The target is small ribosomal subunit protein uS17 from Actinomycetes.

Target sequence: MTEATGTATGKGPKHTEAQPKEKGLQKRRRGYVVSDKMDKTIVVEVEDRKSHALYGKIVRTTKRVKAHDENNEAGVGDLVHIIETRPLSKDKHFRLLDIVEKAR

Starting minibinder sequence: SELEEDFELLREAFNRLAPFFDLSEASKARLYRLGMELVAAGDLSPEATDAMLRRNGIEDEDERDLFKIMMHRTRRRRERRRAARQ

Structure prediction before any mutation:
């Protein structure tokens, strides 16, 4: 008894995933520049909120992200907004949107 | 005129920055009008910017930040223009 059927020439499946087609919203982050040592790259410290990560308490932690600063406009201590972008490198997925306040 | 140029700088700053803020069109329009008042008064200082926010009761962080970066960018570009004319 041989029921061998299965010559499929298919590429991957053609069903459409039901994903919402959001407009190209880019995540915006706010934080302080903590390093500007690299050419066209700043490190920004942003707040990350976790509502229950430490036993039912809102915890405000920070993390550091790299952002592209094409014109080297931002310096350490500046308050900035950055926006998420296509990866510019393995660790750089943000670029400078603008500076809210200069440190000096 | 310099005033007309400053209004253009404000418009350019608003158009560049506002799309990245998740704010209502009414809120963005109000912030733009307040920016126009500062340009018309000729005072783009951080102090005038902060006073305008307080005077109008604007407390939302995103509204305040959009207004601040819009006015700071306008001021920065005005100063660059003035420096280039010296």
């Amino acid at each position: 008894m041989t029921e061998a059927t299965g010559t499929a020439t298919g590429k991957g499946p053609k069903h459409t995933e039901a994903q919402p087609k959001e407009k190209g919203l880019q995540k915006r982050r706010r934080g302080y520049v903590v390093s500007d040592k690299m050419d066209k790259t700043i490190v920004v410290e942003v707040e990350d909120r976790k509502s229950h990560a430490l036993y039912g308490k809102i915890v405000r932690t920070t993390k550091r992200v790299k952002a592209h600063d094409e014109n080297n406009e931002a310096g350490v201590g500046d308050l900035v907004h950055i926006i998420e972008t296509r990866p510019l490198s393995k660790d750089k997925h943000f670029r400078l949107l603008d500076i809210v306040e200069k440190a000096r | 005129s310099e005033l007309e140029e400053d209004f253009e700088l404000l418009r350019e700053a608003f158009n560049r920055l506002a799309p990245f803020f998740d704010l209502s069109e009414a809120s963005k329009a109000r912030l733009y009008r307040l920016g126009m008042e500062l340009v018309a008064a000729g005072d783009l200082s951080p102090e005038a910017t902060d006073a305008m926010l307080r005077r109008n009761g604007i407390e939302d962080e995103d509204e305040r930040d959009l207004f601040k970066i819009m006015m700071h960018r306008t001021r920065r570009r005005r100063e660059r223009r003035r420096a280039a004319r010296q």

Every structure described here, like every gain, loss or neutral effect, is computed rather than measured.

## Variant 1: p.Asp62Gln

Binder Asp62, in helix 4, forms a salt bridge with target Arg28. With p.Asp62Gln, predicted binding drops sharply from the starting design's level. The model can no longer place the binder reliably, which suggests that a neutral amide cannot stand in for the negative charge.

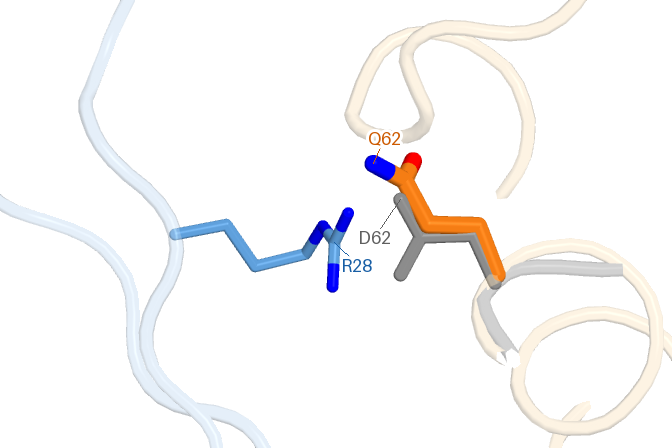
p.Asp62Gln overlaid on the earlier pose near target Arg28, with the old side chain gray, the new one orange and target residues blue. Throughout, dashed lines are the polar contacts of just the one model drawn; the text follows the consensus of the predictions, so the two can differ.

## Variant 2: p.Asp62Gly

The mutation p.Asp62Gly removes the same side chain opposite target Arg28. Judged against the running best, the variant's modelled hold is far looser. No dependable pose emerges. Glycine may weaken the helix, but the lost charge is the likelier cause, since both replacements share it.

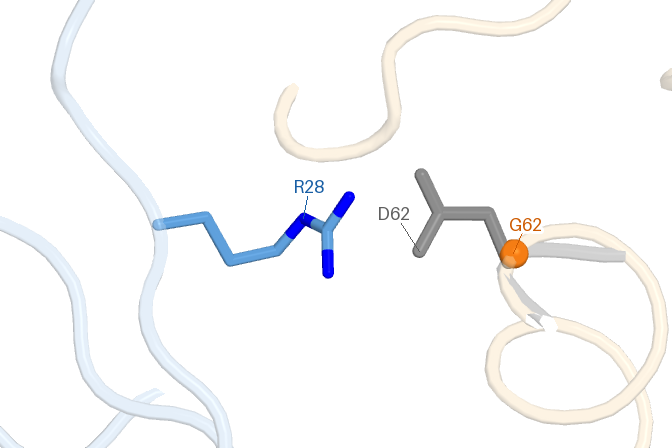
p.Asp62Gly overlaid on the earlier pose near target Arg28.

## Variant 3: p.Asp65Val

Binder Asp65, one turn along, forms a salt bridge with target Arg30 and both hydrogen-bonds to and rests against target His81. The prediction for p.Asp65Val is strongly affinity-reducing. The binder's placement becomes uncertain, probably because valine can supply neither polar interaction.

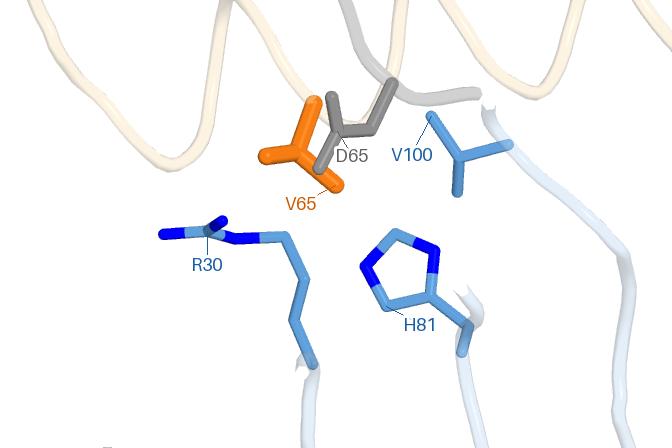
p.Asp65Val with target Arg30, His81 and Val100.

## Variant 4: p.Phe20Ala

Binder Phe20, in helix 1, lies against target Ile83 and Leu97 and makes a backbone hydrogen bond to target Arg28. With p.Phe20Ala, binding drops, according to the model. No clear binding mode remains. A methyl group is presumably too small to cover this hydrophobic patch.

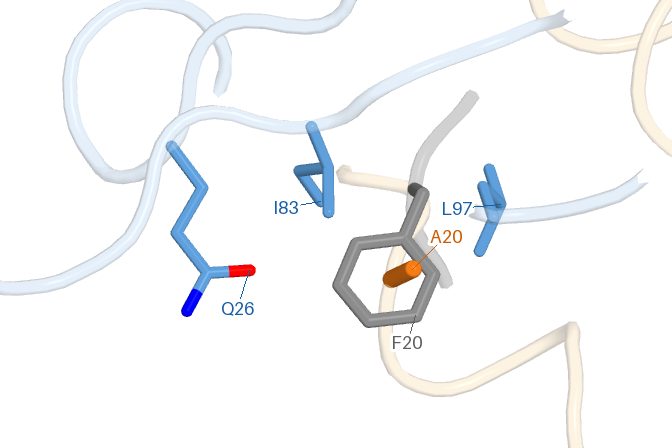
p.Phe20Ala with target Gln26, Ile83 and Leu97.

## Variant 5: p.Phe21Ser

Binder Phe21 sits in a loop, against target Arg28 and His81. Compared with the running best, p.Phe21Ser has a much looser predicted hold. The complex is poorly defined, plausibly because serine lacks the broad face that a ring offers these flat side-chain groups.

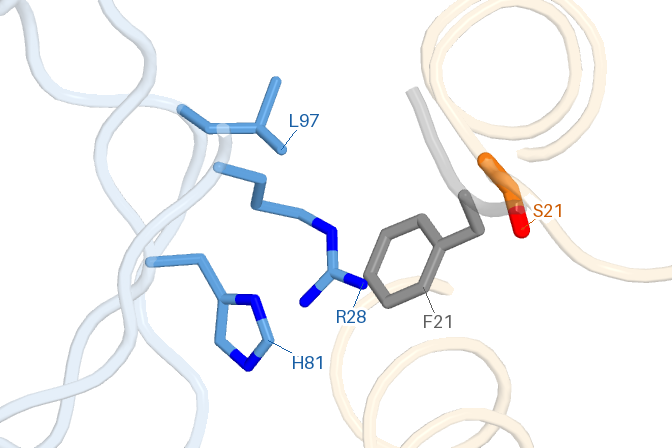
p.Phe21Ser overlaid on the earlier pose near target Arg28, His81 and Leu97.

## Variant 6: p.Arg16Tyr

Binder Arg16, in helix 1, has no lasting contact with the target. The model marks p.Arg16Tyr as affinity-enhancing, and this variant replaces the starting design as the running best. Tyr16 hydrogen-bonds to target Arg95 and leans on target Leu97, while binder Ile69 gains contact with target His81. Tyrosine seems to suit this mixed surface, offering a ring to the leucine and an uncharged polar partner to an arginine that the old residue may have repelled.

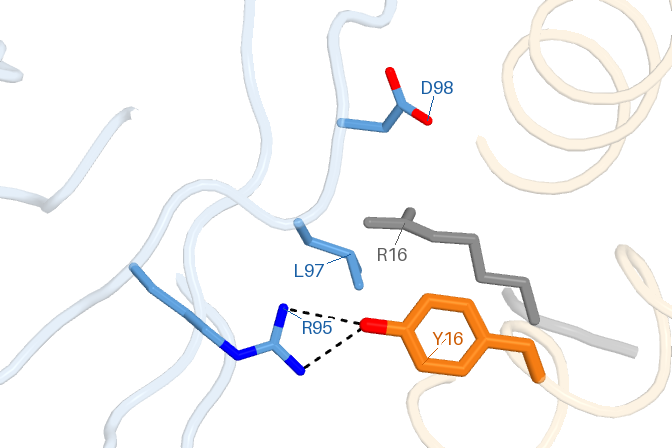
p.Arg16Tyr with target Arg95, Leu97 and Asp98.

## Variant 7: p.Lys68Arg

In the running best, binder Lys68 of helix 4 touches target Val100 and forms a salt bridge with target Glu101. With p.Lys68Arg, computed binding falls steeply. The pose is too uncertain to show why. The charge is retained, so the bulkier guanidinium group may simply fit badly.

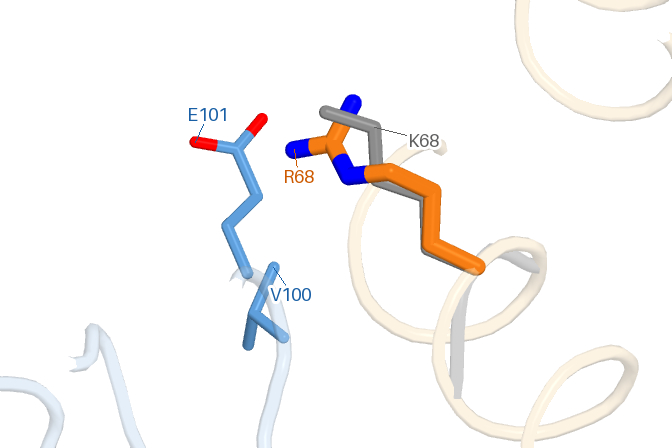
p.Lys68Arg overlaid on the earlier pose near target Val100 and Glu101.

## Variant 8: p.Ile69Gln

Binder Ile69, in helix 4, nestles among target His81, Asp98 and Val100. Set against the running best, p.Ile69Gln is expected to hold far more loosely. The model settles on no reliable arrangement, perhaps because burying a polar amide here is costly.

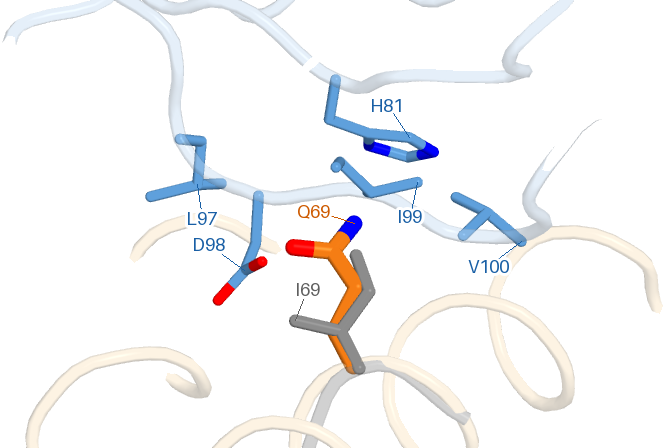
p.Ile69Gln overlaid on the earlier pose near target His81, Asp98 and Val100.

## Variant 9: p.Phe21Gln

The mutation p.Phe21Gln replaces the binder ring that meets target Arg28 and His81. It is predicted to reduce affinity greatly. There is no trustworthy pose, so a polar side chain longer than serine apparently still cannot replace the ring.

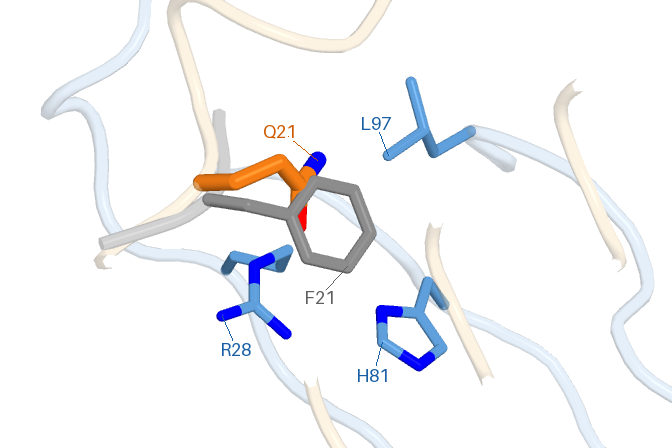
p.Phe21Gln overlaid on the earlier pose near target Arg28, His81 and Leu97.

## Variant 10: p.Phe21Arg

With p.Phe21Arg, a long, charged side chain replaces the same ring beside target Arg28 and His81. Modelled binding drops heavily, and the binder's position is again unresolved. Repulsion from target Arg28 may contribute, but lost aromatic packing would explain all three results at this position.

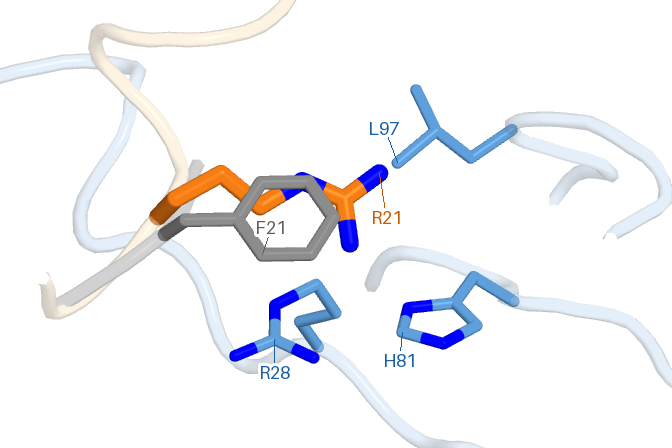
p.Phe21Arg overlaid on the earlier pose near target Arg28, His81 and Leu97.

## Variant 11: p.Ile69Leu

The mutation p.Ile69Leu moves the branch point of the binder side chain touching target His81, Asp98 and Val100. Relative to the running best, the predicted hold is looser. Leu69 keeps those neighbours and adds target Ile99, so the contacts do not explain the loss. Shape may matter as well as hydrophobicity.

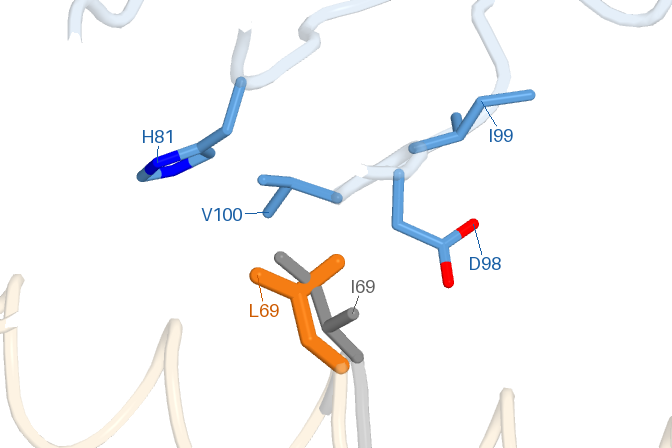
p.Ile69Leu with target His81, Asp98, Ile99 and Val100.

## Variant 12: p.Phe20His

Binder Phe20 still covers target Ile83 and Leu97, with a backbone hydrogen bond to target Arg28. The computed effect of p.Phe20His is affinity-enhancing, and it joins p.Arg16Tyr in the running best. His20 preserves these contacts. Binder Tyr16 gains a hydrogen bond to the backbone of target Leu97, while binder Lys68 loses touch with target Val100. Given the alanine result, a ring seems useful here, and a smaller one may let helix 1 settle more favorably.

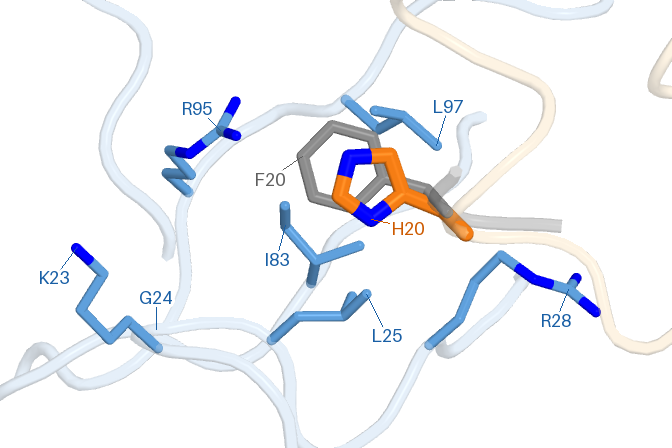
p.Phe20His with target Arg28, Ile83, Arg95 and Leu97.

## Variant 13: p.Ile69Met

The mutation p.Ile69Met puts an unbranched side chain where binder Ile69 meets target His81, Asp98 and Val100. Predicted binding rises, and the mutation is carried forward. Met69 retains these partners and also reaches target Leu97. The pose shifts: binder Lys68 regains target Val100, binder His72 meets target Ile99 and Lys102, and binder His20 leaves target Ile83. Being both flexible and nonpolar, methionine may fit in a way that neither leucine nor glutamine can.

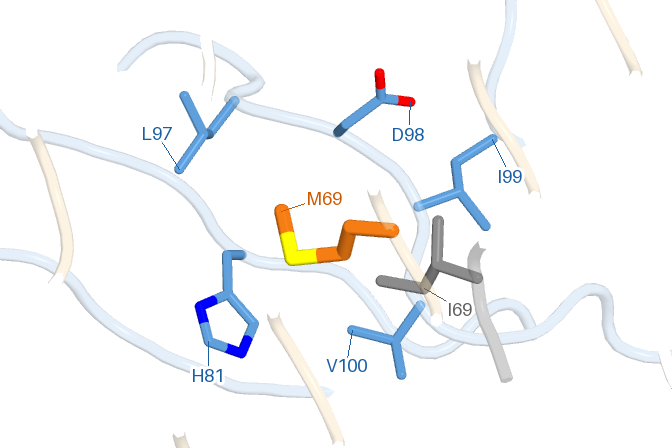
p.Ile69Met with target His81, Leu97, Asp98 and Val100.

## Variant 14: p.Glu25Ala

Binder Glu25, in helix 2, makes no persistent target contact. Judged against the running best, the modelled hold of p.Glu25Ala is neither clearly firmer nor looser, and the mutation is not kept. Alanine does not engage the target either, which probably explains the indifference.

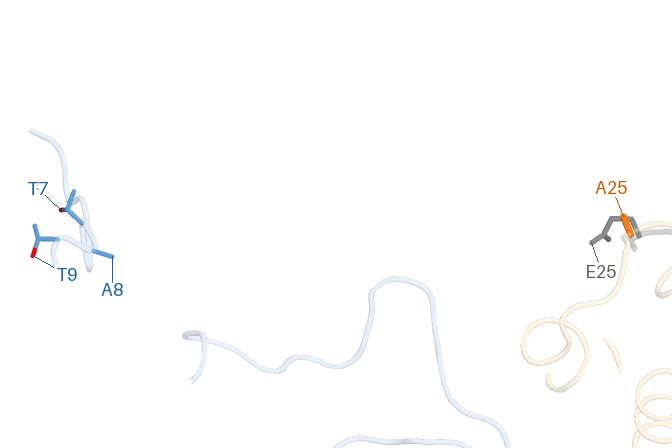
p.Glu25Ala with target Thr7, Ala8 and Thr9.

## Variant 15: p.Glu25Asp

The mutation p.Glu25Asp shortens the same unengaged binder side chain while keeping its charge. It is predicted to be roughly affinity-neutral and is left out. Aspartate finds no stable partner, consistent with a position outside the interface.

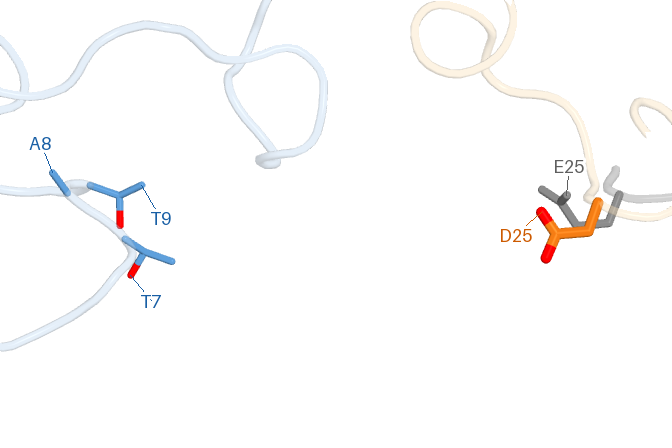
p.Glu25Asp with target Thr7, Ala8 and Thr9.

## Variant 16: p.His72Tyr

Binder His72, in helix 4, rests against target Ile99 and Lys102. With p.His72Tyr, computed binding holds about steady, so histidine stays. Tyr72 touches the same residues, suggesting that either ring serves.

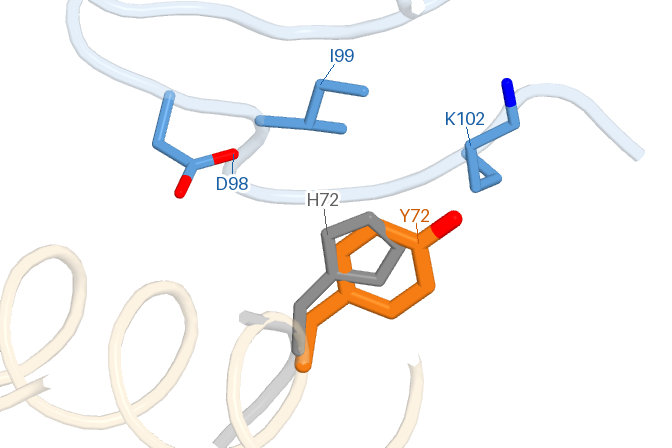
p.His72Tyr with target Asp98, Ile99 and Lys102.

## Variant 17: p.Asp65Tyr

Binder Asp65 now touches target Val100 as well as engaging target Arg30 and His81. Beside the running best, p.Asp65Tyr has a far looser predicted hold. No credible pose is found. As with valine, losing the carboxylate is the likely cause, and the large ring may add crowding.

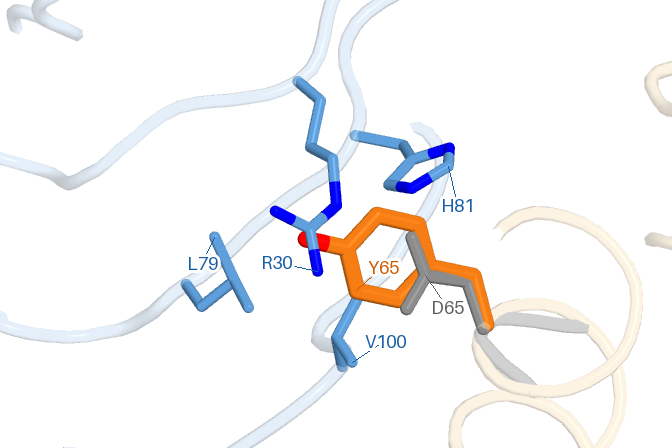
p.Asp65Tyr overlaid on the earlier pose near target Arg30, His81 and Val100.

## The final design and what the target favors

The best design overall is variant 13, which carries p.Arg16Tyr, p.Phe20His and p.Ile69Met. It is predicted to bind far better than the starting design, with a confidently modelled interface.

Final sequence: SELEEDFELLREAFNYLAPHFDLSEASKARLYRLGMELVAAGDLSPEATDAMLRRNGIEDEDERDLFKMMMHRTRRRRERRRAARQ

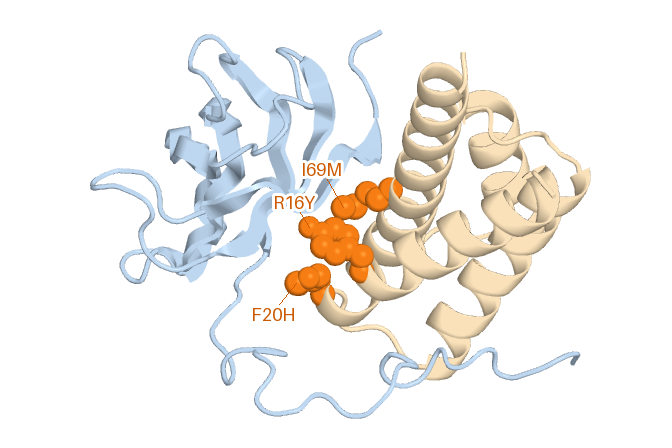
The final complex, with the target pale blue, the binder pale orange and the side chains that differ from the start as orange spheres.

The predictions favor a binder that covers the target's strands with rings and nonpolar side chains, flanked by matched charges. Aspartates at binder positions 62 and 65 pair with target Arg28 and Arg30, and every uncharged replacement tried carries a large predicted cost. Opposite target Val100 and Glu101, binder position 68 strongly prefers lysine to arginine.

For packing, the predictions favor binder Tyr16 beside target Arg95 and Leu97, and a ring at binder position 20, with histidine ahead of phenylalanine and alanine behind both. Binder Phe21 is best kept against target Arg28 and His81, where serine, glutamine and arginine all fare badly. Binder position 69 prefers methionine, then isoleucine, while leucine and especially glutamine are choices to avoid.

Binder positions 25 and 72 tolerate the mutations tried without predicted benefit. The final model also shows salt bridges from binder Glu61 to target Arg30, from binder Arg73 and Arg76 to target Asp98, and from binder Arg76 and Arg80 to target Glu73, although no variant tests how much they contribute.